# Fitting a nanobody to a PqqD family protein

How can a binder grip a surface that mixes oily side chains, acids, amides and exposed backbone? The site on this PqqD family protein from Alicyclobacillus ferrooxydans spans helices and strands. A partner must cover its nonpolar groups while finding hydrogen bonds for the polar groups it takes out of water.

Target: MSCVYRWGAQVESVSVDEEWLVMDPENMSMTKLEDVAAFIWSRLQMPCTIDALVSRVVVEFDVSRAQAESDVVQFLNELQVMGLVERND

Starting nanobody: QVQLVEYGGGSVQAGGYLRLSCVASGSTSSILLMGWYRQAPGKERELVASIMSRGVETYADSVKGRFTISRDNAKNTVYLQMNSLKPEDTAVYYCAAVINDDELERYWGQGTQVTVSS

In silico complex, binder last:
Amino acid sequence: MSCVYRWGAQVESVSVDEEWLVMDPENMSMTKLEDVAAFIWSRLQMPCTIDALVSRVVVEFDVSRAQAESDVVQFLNELQVMGLVERND
Amino acid sequence: QVQLVEYGGGSVQAGGYLRLSCVASGSTSSILLMGWYRQAPGKERELVASIMSRGVETYADSVKGRFTISRDNAKNTVYLQMNSLKPEDTAVYYCAAVINDDELERYWGQGTQVTVSS
Repeated sequence: MSCVYRWGAQVESVSVDEEWLVMDPENMSMTKLEDVAAFIWSRLQMPCTIDALVSRVVVEFDVSRAQAESDVVQFLNELQVMGLVERND
Repeated sequence: QVQLVEYGGGSVQAGGYLRLSCVASGSTSSILLMGWYRQAPGKERELVASIMSRGVETYADSVKGRFTISRDNAKNTVYLQMNSLKPEDTAVYYCAAVINDDELERYWGQGTQVTVSS
């Protein structure tokens, strides 16, 4: 079973006008997500594998699988560094 | 492997503005995200703003609406436009970058002083 990703336990997030606002009370910070980032973020409400996210991005945004994989992996790493998602093996 | 140099700090009166820049050099093609932190006397270093490789921005609650982060990838430079400055913004501002490697290490600049007088 591949690693799964989901919202960090402390994260609070709401959807407003097809954008997502991500609040991190521990760091007292806010992040606004739109477009592809908002789409990926919305899927992370439930545990997701990279492969599942990539498959959804390919269909939703009509991009190559190679491009989607690179973008998804890079975005998940950025979210993990910011403490906004957690990874479980 | 990445060096960060901050520019643009200084003294300004409340209500004023400053623009900080941070130039990255070295192994810059691996930079995952860049940002600004600050540390006021007697306080811990705190996030001010960060920007991901594809432009997703994060701001501390205390600066949202007043500060804007931006990134020029061709110049390996990140900027912080600070408007409507307040005395509580007085701090040493540090540029930070995370390299997309196995360790995802955060690298720091030397810091630049920003002083806001009332």

All structures and binding outcomes here are computed predictions, with no experiment behind them. Numbering is sequential along each chain, and CDR1, CDR2 and CDR3 are the nanobody's binding loops. Swaps always refer to the binder. Each variant is built on and compared with the reference, the best design so far.

## Tyr59→Asn

Problem: What does Tyr59→Asn in CDR2 do?

Solution: Predicted binding is far weaker, so the starting design remains the reference. Tyr59 forms a backbone-to-backbone hydrogen bond with target Met30, whereas the variant has no reliable pose. Asparagine has the same backbone groups, so the ring may matter indirectly, by supporting this stretch of the binder.

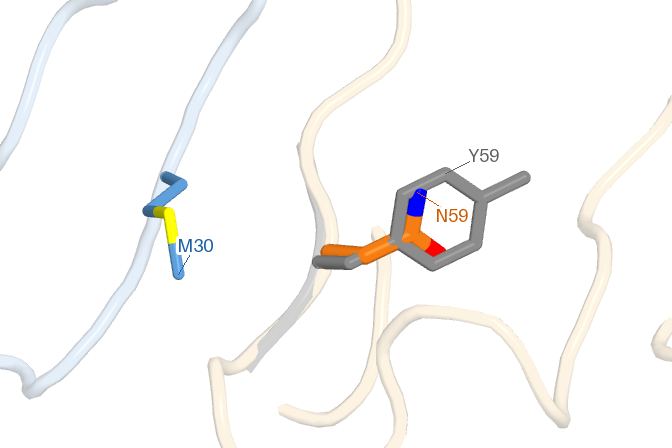
Tyr59→Asn overlaid on the reference pose, with the old side chain gray, the new one orange and target Met30 blue. Throughout, dashed lines are the polar contacts of just the one model drawn; a bond that most other predictions lack is treated as absent in the text.

## Arg54→Phe + Asp101→Ser

Problem: How does Arg54→Phe in CDR2 fare with Asp101→Ser in CDR3?

Solution: The pair is predicted to weaken binding greatly and is dropped. Arg54 forms a salt bridge with target Asp71, which phenylalanine cannot do, while Asp101 has no steady target contact. No dependable complex emerges, and neither swap can be blamed alone.

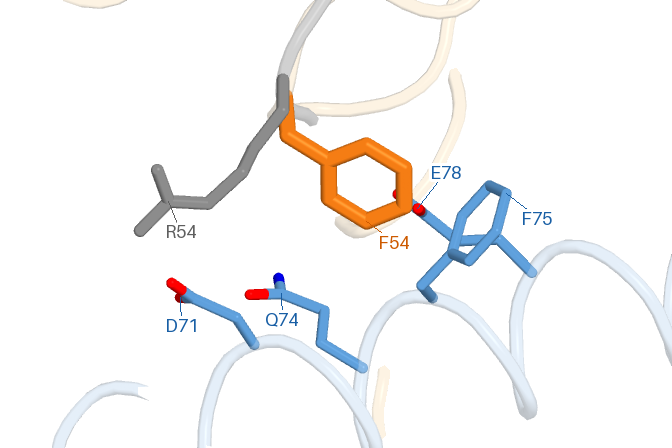
Arg54→Phe overlaid on the reference pose, near target Asp71, Gln74, Phe75 and Glu78.

## Ile99→Leu + Asp101→Ser

Problem: What follows from Ile99→Leu + Asp101→Ser, both in CDR3?

Solution: Predicted binding is stronger, and this becomes the reference. Neither position touches the target steadily before or after, and binder Asn100 loses its hydrogen bond to target Asn77. The contacts do not explain the gain; altered loop shape or charge might.

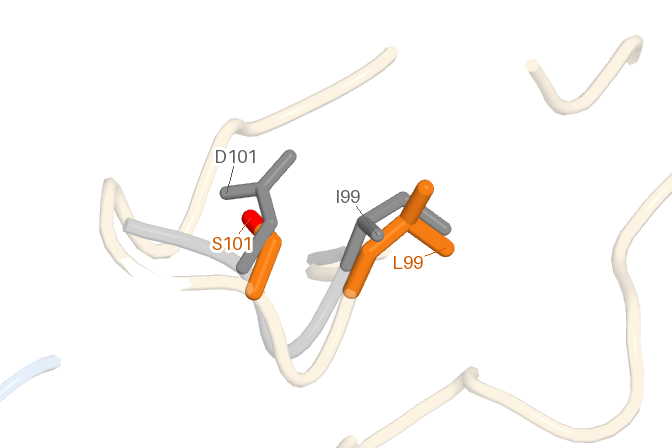
Ile99→Leu + Asp101→Ser, with no target residue close enough to draw.

## Thr58→Ile

Problem: What is the effect of Thr58→Ile in CDR2?

Solution: It is predicted to weaken binding sharply and is not kept. Thr58 hydrogen-bonds to target Thr31 and rests against target Met82. Isoleucine is similarly branched but bulkier and has no hydroxyl, which may be why its pose is uncertain.

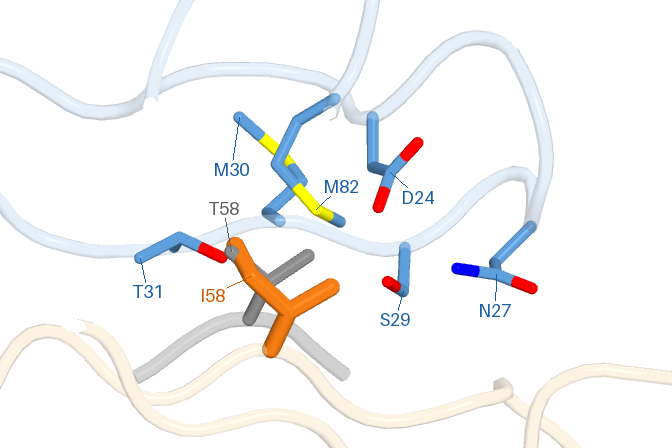
Thr58→Ile near target Ser29, Met30, Thr31 and Met82.

## Tyr59→Asn + Asn100→Thr

Problem: What happens when Tyr59→Asn accompanies Asn100→Thr in CDR3?

Solution: Predicted binding is much weaker, and the reference stands. Tyr59 pairs with the backbone of target Met30 and Asn100 only grazes target Asn77; the variant cannot be placed reliably. Asn59 has already fared badly alone, so this says little about Thr100.

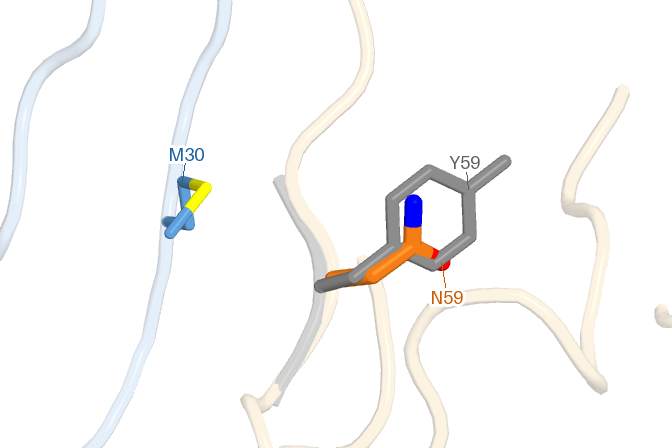
Tyr59→Asn overlaid on the reference pose, beside target Met30.

## Thr58→Tyr + Tyr59→Gly

Problem: How do the neighboring CDR2 swaps Thr58→Tyr + Tyr59→Gly behave?

Solution: They are predicted to weaken binding severely and are discarded. The original residues hydrogen-bond to target Thr31 and Met30, respectively, but the variant finds no convincing fit. A large ring at 58 could crowd the target strand, and glycine at 59 could loosen the backbone facing it.

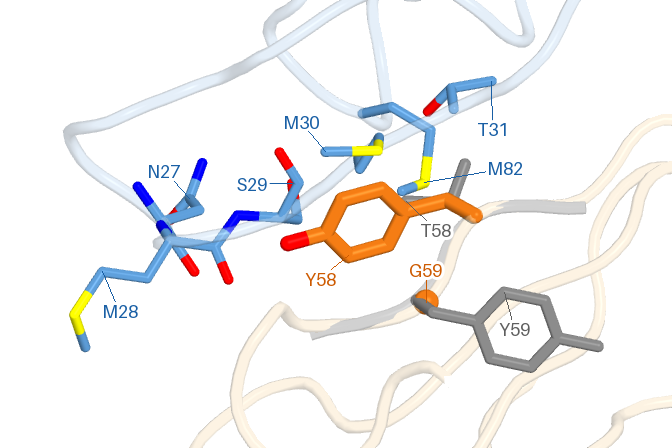
Thr58→Tyr + Tyr59→Gly overlaid on the reference pose, near target Met30, Thr31 and Met82.

## Leu33→Tyr + Arg106→Met

Problem: What comes of Leu33→Tyr in CDR1 with Arg106→Met in CDR3?

Solution: Predicted binding is far weaker, so neither is kept. Binder Leu33 lies against target Glu78 and Val81, while Arg106 just brushes that valine. The variant's pose is unresolved. Tyrosine may be too large for the space, though the lost charge could also matter.

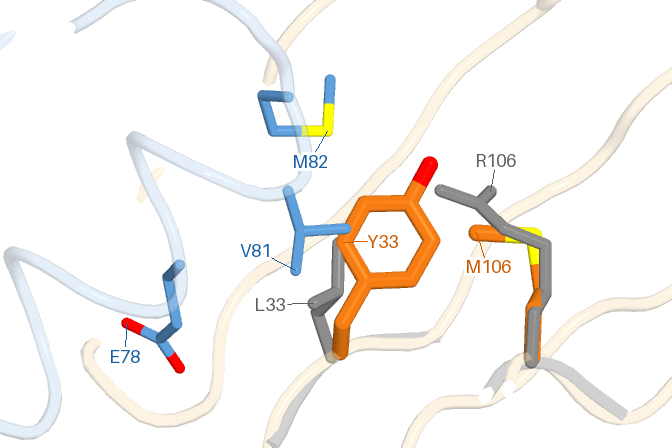
Leu33→Tyr + Arg106→Met overlaid on the reference pose, near target Glu78, Val81 and Met82.

## Asn100→Ser

Problem: What does Asn100→Ser do by itself in CDR3?

Solution: The swap is predicted to weaken binding greatly, leaving the reference unchanged. Asn100 hardly reaches target Asn77, yet the shorter serine yields no trustworthy pose. So slight a contact does not account for the loss, and a role in shaping the loop is possible.

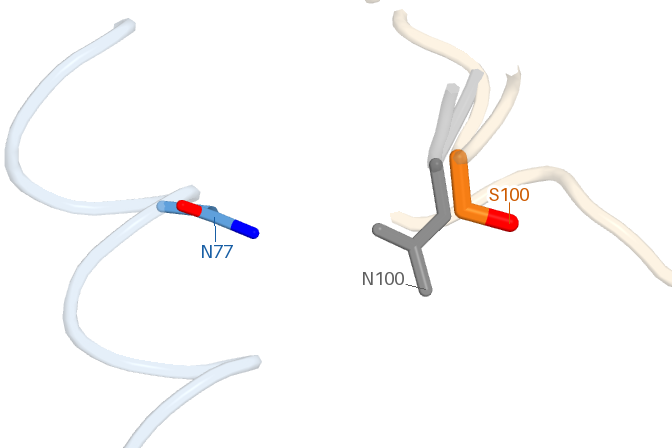
Asn100→Ser overlaid on the reference pose, beside target Asn77.

## Ser53→Ala + Arg106→Ser

Problem: How does Ser53→Ala in CDR2 combine with Arg106→Ser?

Solution: Predicted binding is much weaker, and the pair is set aside. Ser53 hydrogen-bonds to target Gln74 and Glu78, with a further backbone bond to Glu78; Arg106 only skims target Val81. The variant has no clear placement. Losing the hydroxyl at 53 is a plausible cause, but is not tested alone.

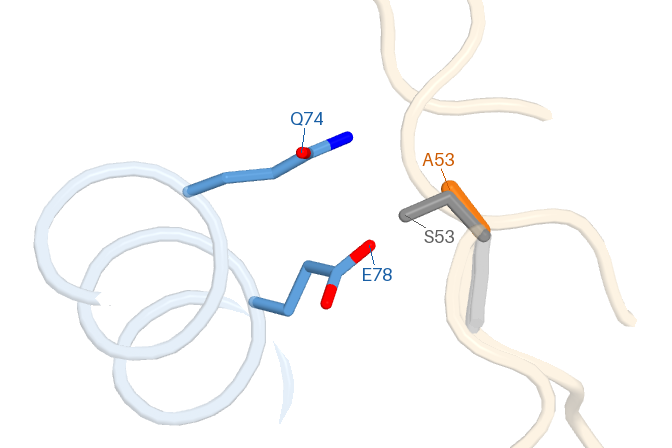
Ser53→Ala overlaid on the reference pose, near target Gln74 and Glu78.

## Ser50→Asp + Tyr59→Glu

Problem: What results from the acidic CDR2 swaps Ser50→Asp + Tyr59→Glu?

Solution: They are predicted to weaken binding sharply and are dropped. Ser50 sits against target Met82 and Tyr59 bonds to the backbone of target Met30, but no reliable complex forms with the acids. Burying a charge against methionine is costly, and the ring at 59 is again missing.

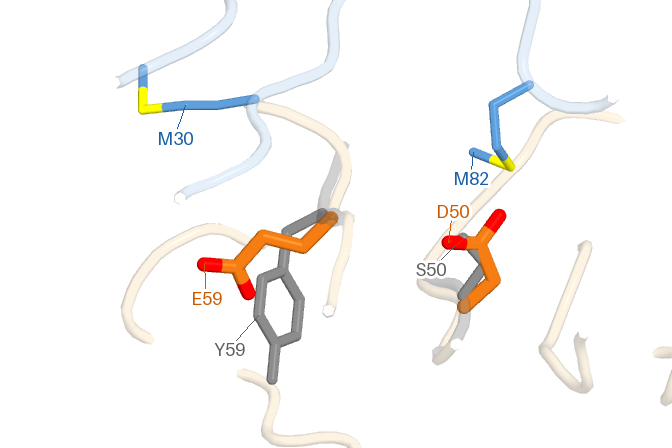
Ser50→Asp + Tyr59→Glu overlaid on the reference pose, near target Met30 and Met82.

## Ser50→Asp + Leu104→Phe

Problem: What if Ser50→Asp comes with Leu104→Phe in CDR3?

Solution: Predicted binding is far weaker, and the reference holds. Ser50 and Leu104 cover target Met82 and Val81, respectively, whereas the variant's position is uncertain. A second loss with Asp50 suggests that charge suits this oily patch poorly, though the larger ring at 104 may contribute.

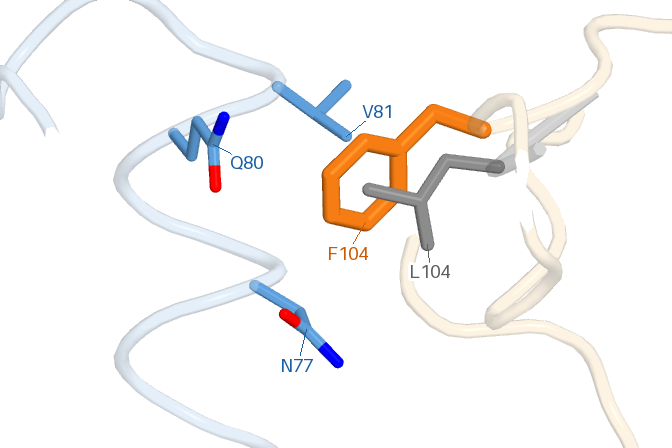
Leu104→Phe overlaid on the reference pose, near target Asn77, Gln80 and Val81.

## Arg54→Phe + Asn100→Asp

Problem: How does Arg54→Phe fare alongside Asn100→Asp?

Solution: The pair is predicted to strengthen binding greatly and becomes the reference. In place of arginine's salt bridge, Phe54 nestles against target Val36, Ala37, Ile40, Asp71 and Phe75. Asp100, like asparagine, only grazes target Asn77.

Elsewhere, binder Leu47 and Met52 gain contact with target Met82, and binder Val56 with target Phe75. Binder Leu32 leaves target Gln74, and Met52 leaves Phe75.

Filling a mostly nonpolar pocket is an attractive explanation, but neither swap is isolated. The earlier Phe54 variant, which lacks Leu99 and Asp100, fares badly, so context appears to matter.

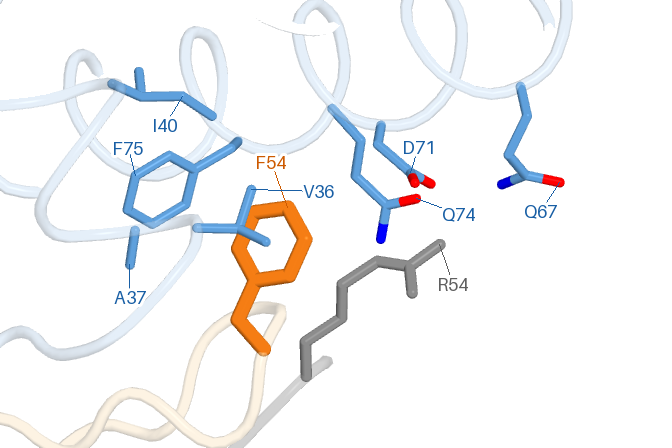
Arg54→Phe among target Val36, Ala37, Ile40, Asp71 and Phe75.

## Phe54→Tyr

Problem: What does adding a hydroxyl through Phe54→Tyr do?

Solution: Predicted binding is essentially unchanged, and Phe54 stays. Tyrosine keeps the contacts with target Val36, Ala37, Ile40 and Phe75 but loses the one with target Asp71. The shared ring seems to do the work.

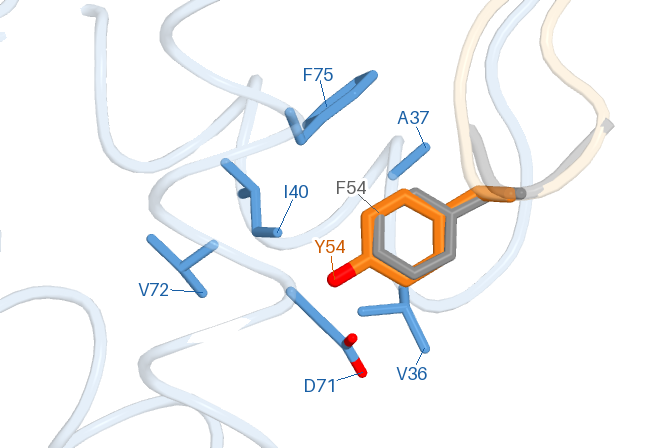
Phe54→Tyr among target Val36, Ala37, Ile40, Asp71 and Phe75.

## Phe54→Arg + Arg106→Trp

Problem: What is the effect of Phe54→Arg + Arg106→Trp?

Solution: Predicted binding is much weaker, and neither is adopted. The ring that fills the pocket is gone, Arg106 with its light touch on target Val81 is replaced, and no credible pose remains. This fits a preference for an aromatic at 54, but Trp106 could also be responsible.

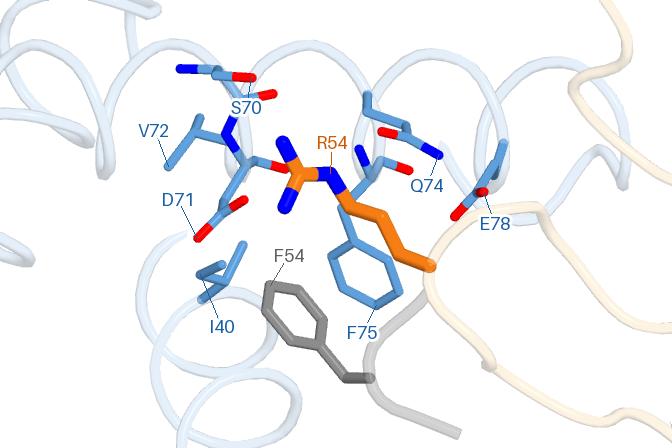
Phe54→Arg overlaid on the reference pose, near target Ile40, Asp71 and Phe75.

## Leu33→Ile

Problem: How does the isomeric CDR1 swap Leu33→Ile perform?

Solution: It is predicted to weaken binding and is not kept. Both residues touch target Glu78, Val81 and Met82, but the surroundings shift. Binder Leu32 trades target Asn77 for Gln74, Phe54 trades target Val36 for Gln74, Leu47 loses target Met82, and Met52 regains target Phe75. Branching nearer the backbone may nudge the interface into a poorer fit.

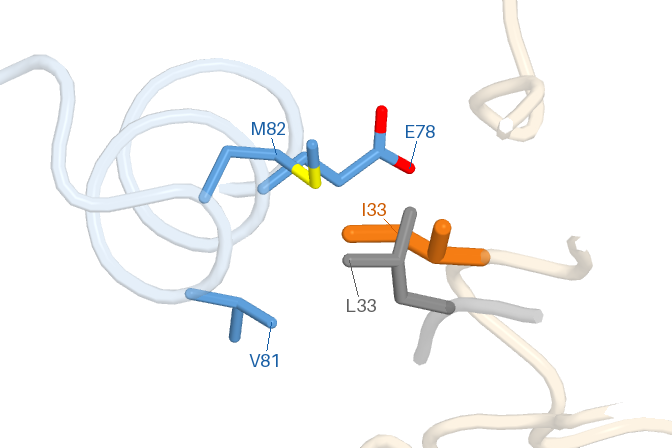
Leu33→Ile beside target Glu78, Val81 and Met82.

## Thr58→Ala + Tyr59→Glu

Problem: What follows from Thr58→Ala + Tyr59→Glu in CDR2?

Solution: Predicted binding is far weaker, so the reference stays. The original pair bonds to target Thr31 and Met30, with Thr58 also touching target Met82; the variant lacks a dependable pose. Removing either the small hydroxyl side chain or the ring could unsettle the strand contact.

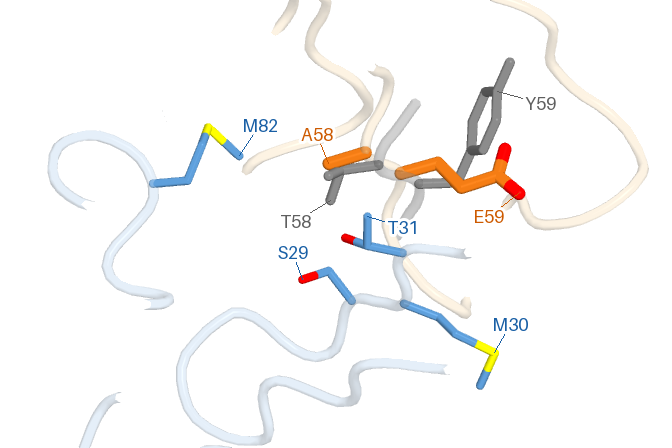
Thr58→Ala + Tyr59→Glu overlaid on the reference pose, near target Met30, Thr31 and Met82.

## Gly55→Asn

Problem: What does Gly55→Asn in CDR2 do?

Solution: The swap is predicted to strengthen binding and is carried forward. Neither residue contacts the target steadily, but binder Ser53 now also rests against target Phe75. Asparagine tolerates many glycine-like turn conformations and may steady the loop.

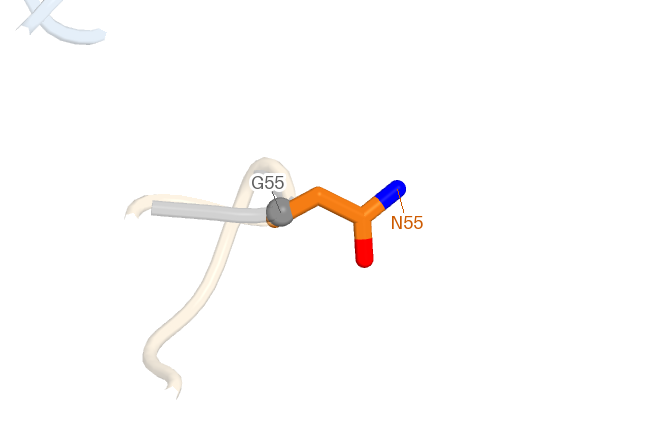
Gly55→Asn, with no target residue close enough to draw.

## The resulting design

The best design carries Arg54→Phe + Gly55→Asn + Ile99→Leu + Asn100→Asp + Asp101→Ser. Its modelled interface is confident, and its predicted binding is far stronger than at the start.

Final nanobody: QVQLVEYGGGSVQAGGYLRLSCVASGSTSSILLMGWYRQAPGKERELVASIMSFNVETYADSVKGRFTISRDNAKNTVYLQMNSLKPEDTAVYYCAAVLDSDELERYWGQGTQVTVSS

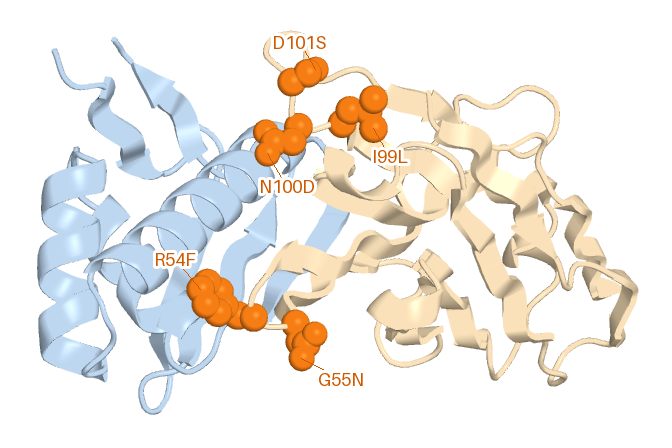
The final complex, with the target pale blue, the binder pale orange and side chains that differ from the start as orange spheres.

## What this target wants

The predictions favor an interface led by CDR2. With this design's CDR3, position 54 suits phenylalanine or tyrosine, facing target Val36, Ala37, Ile40 and Phe75. Binder Met52 and Val56 add nonpolar cover on Phe75, and asparagine is preferred to glycine at 55.

Polar anchors are best kept: binder Ser53 to target Gln74 and Glu78, and binder Thr58 to target Thr31. Binder Tyr59 and framework Asp61 pair through their backbones with target Met30 and Met28.

Target Val81 and Met82 are covered by binder Leu33, Leu47, Val98, Leu104 and the small, neutral Ser50. In CDR3, the predictions favor Leu99 with Ser101, and Asp100 in the company of Phe54, although direct contacts do not explain why.

They disfavor isoleucine at 33 or 58, asparagine at 59 and serine at 100. Paired swaps also caution, less conclusively, against other replacements of Tyr59, an acid at 50, bulky rings at 33, 58 or 104, and the loss of Ser53 or Arg106.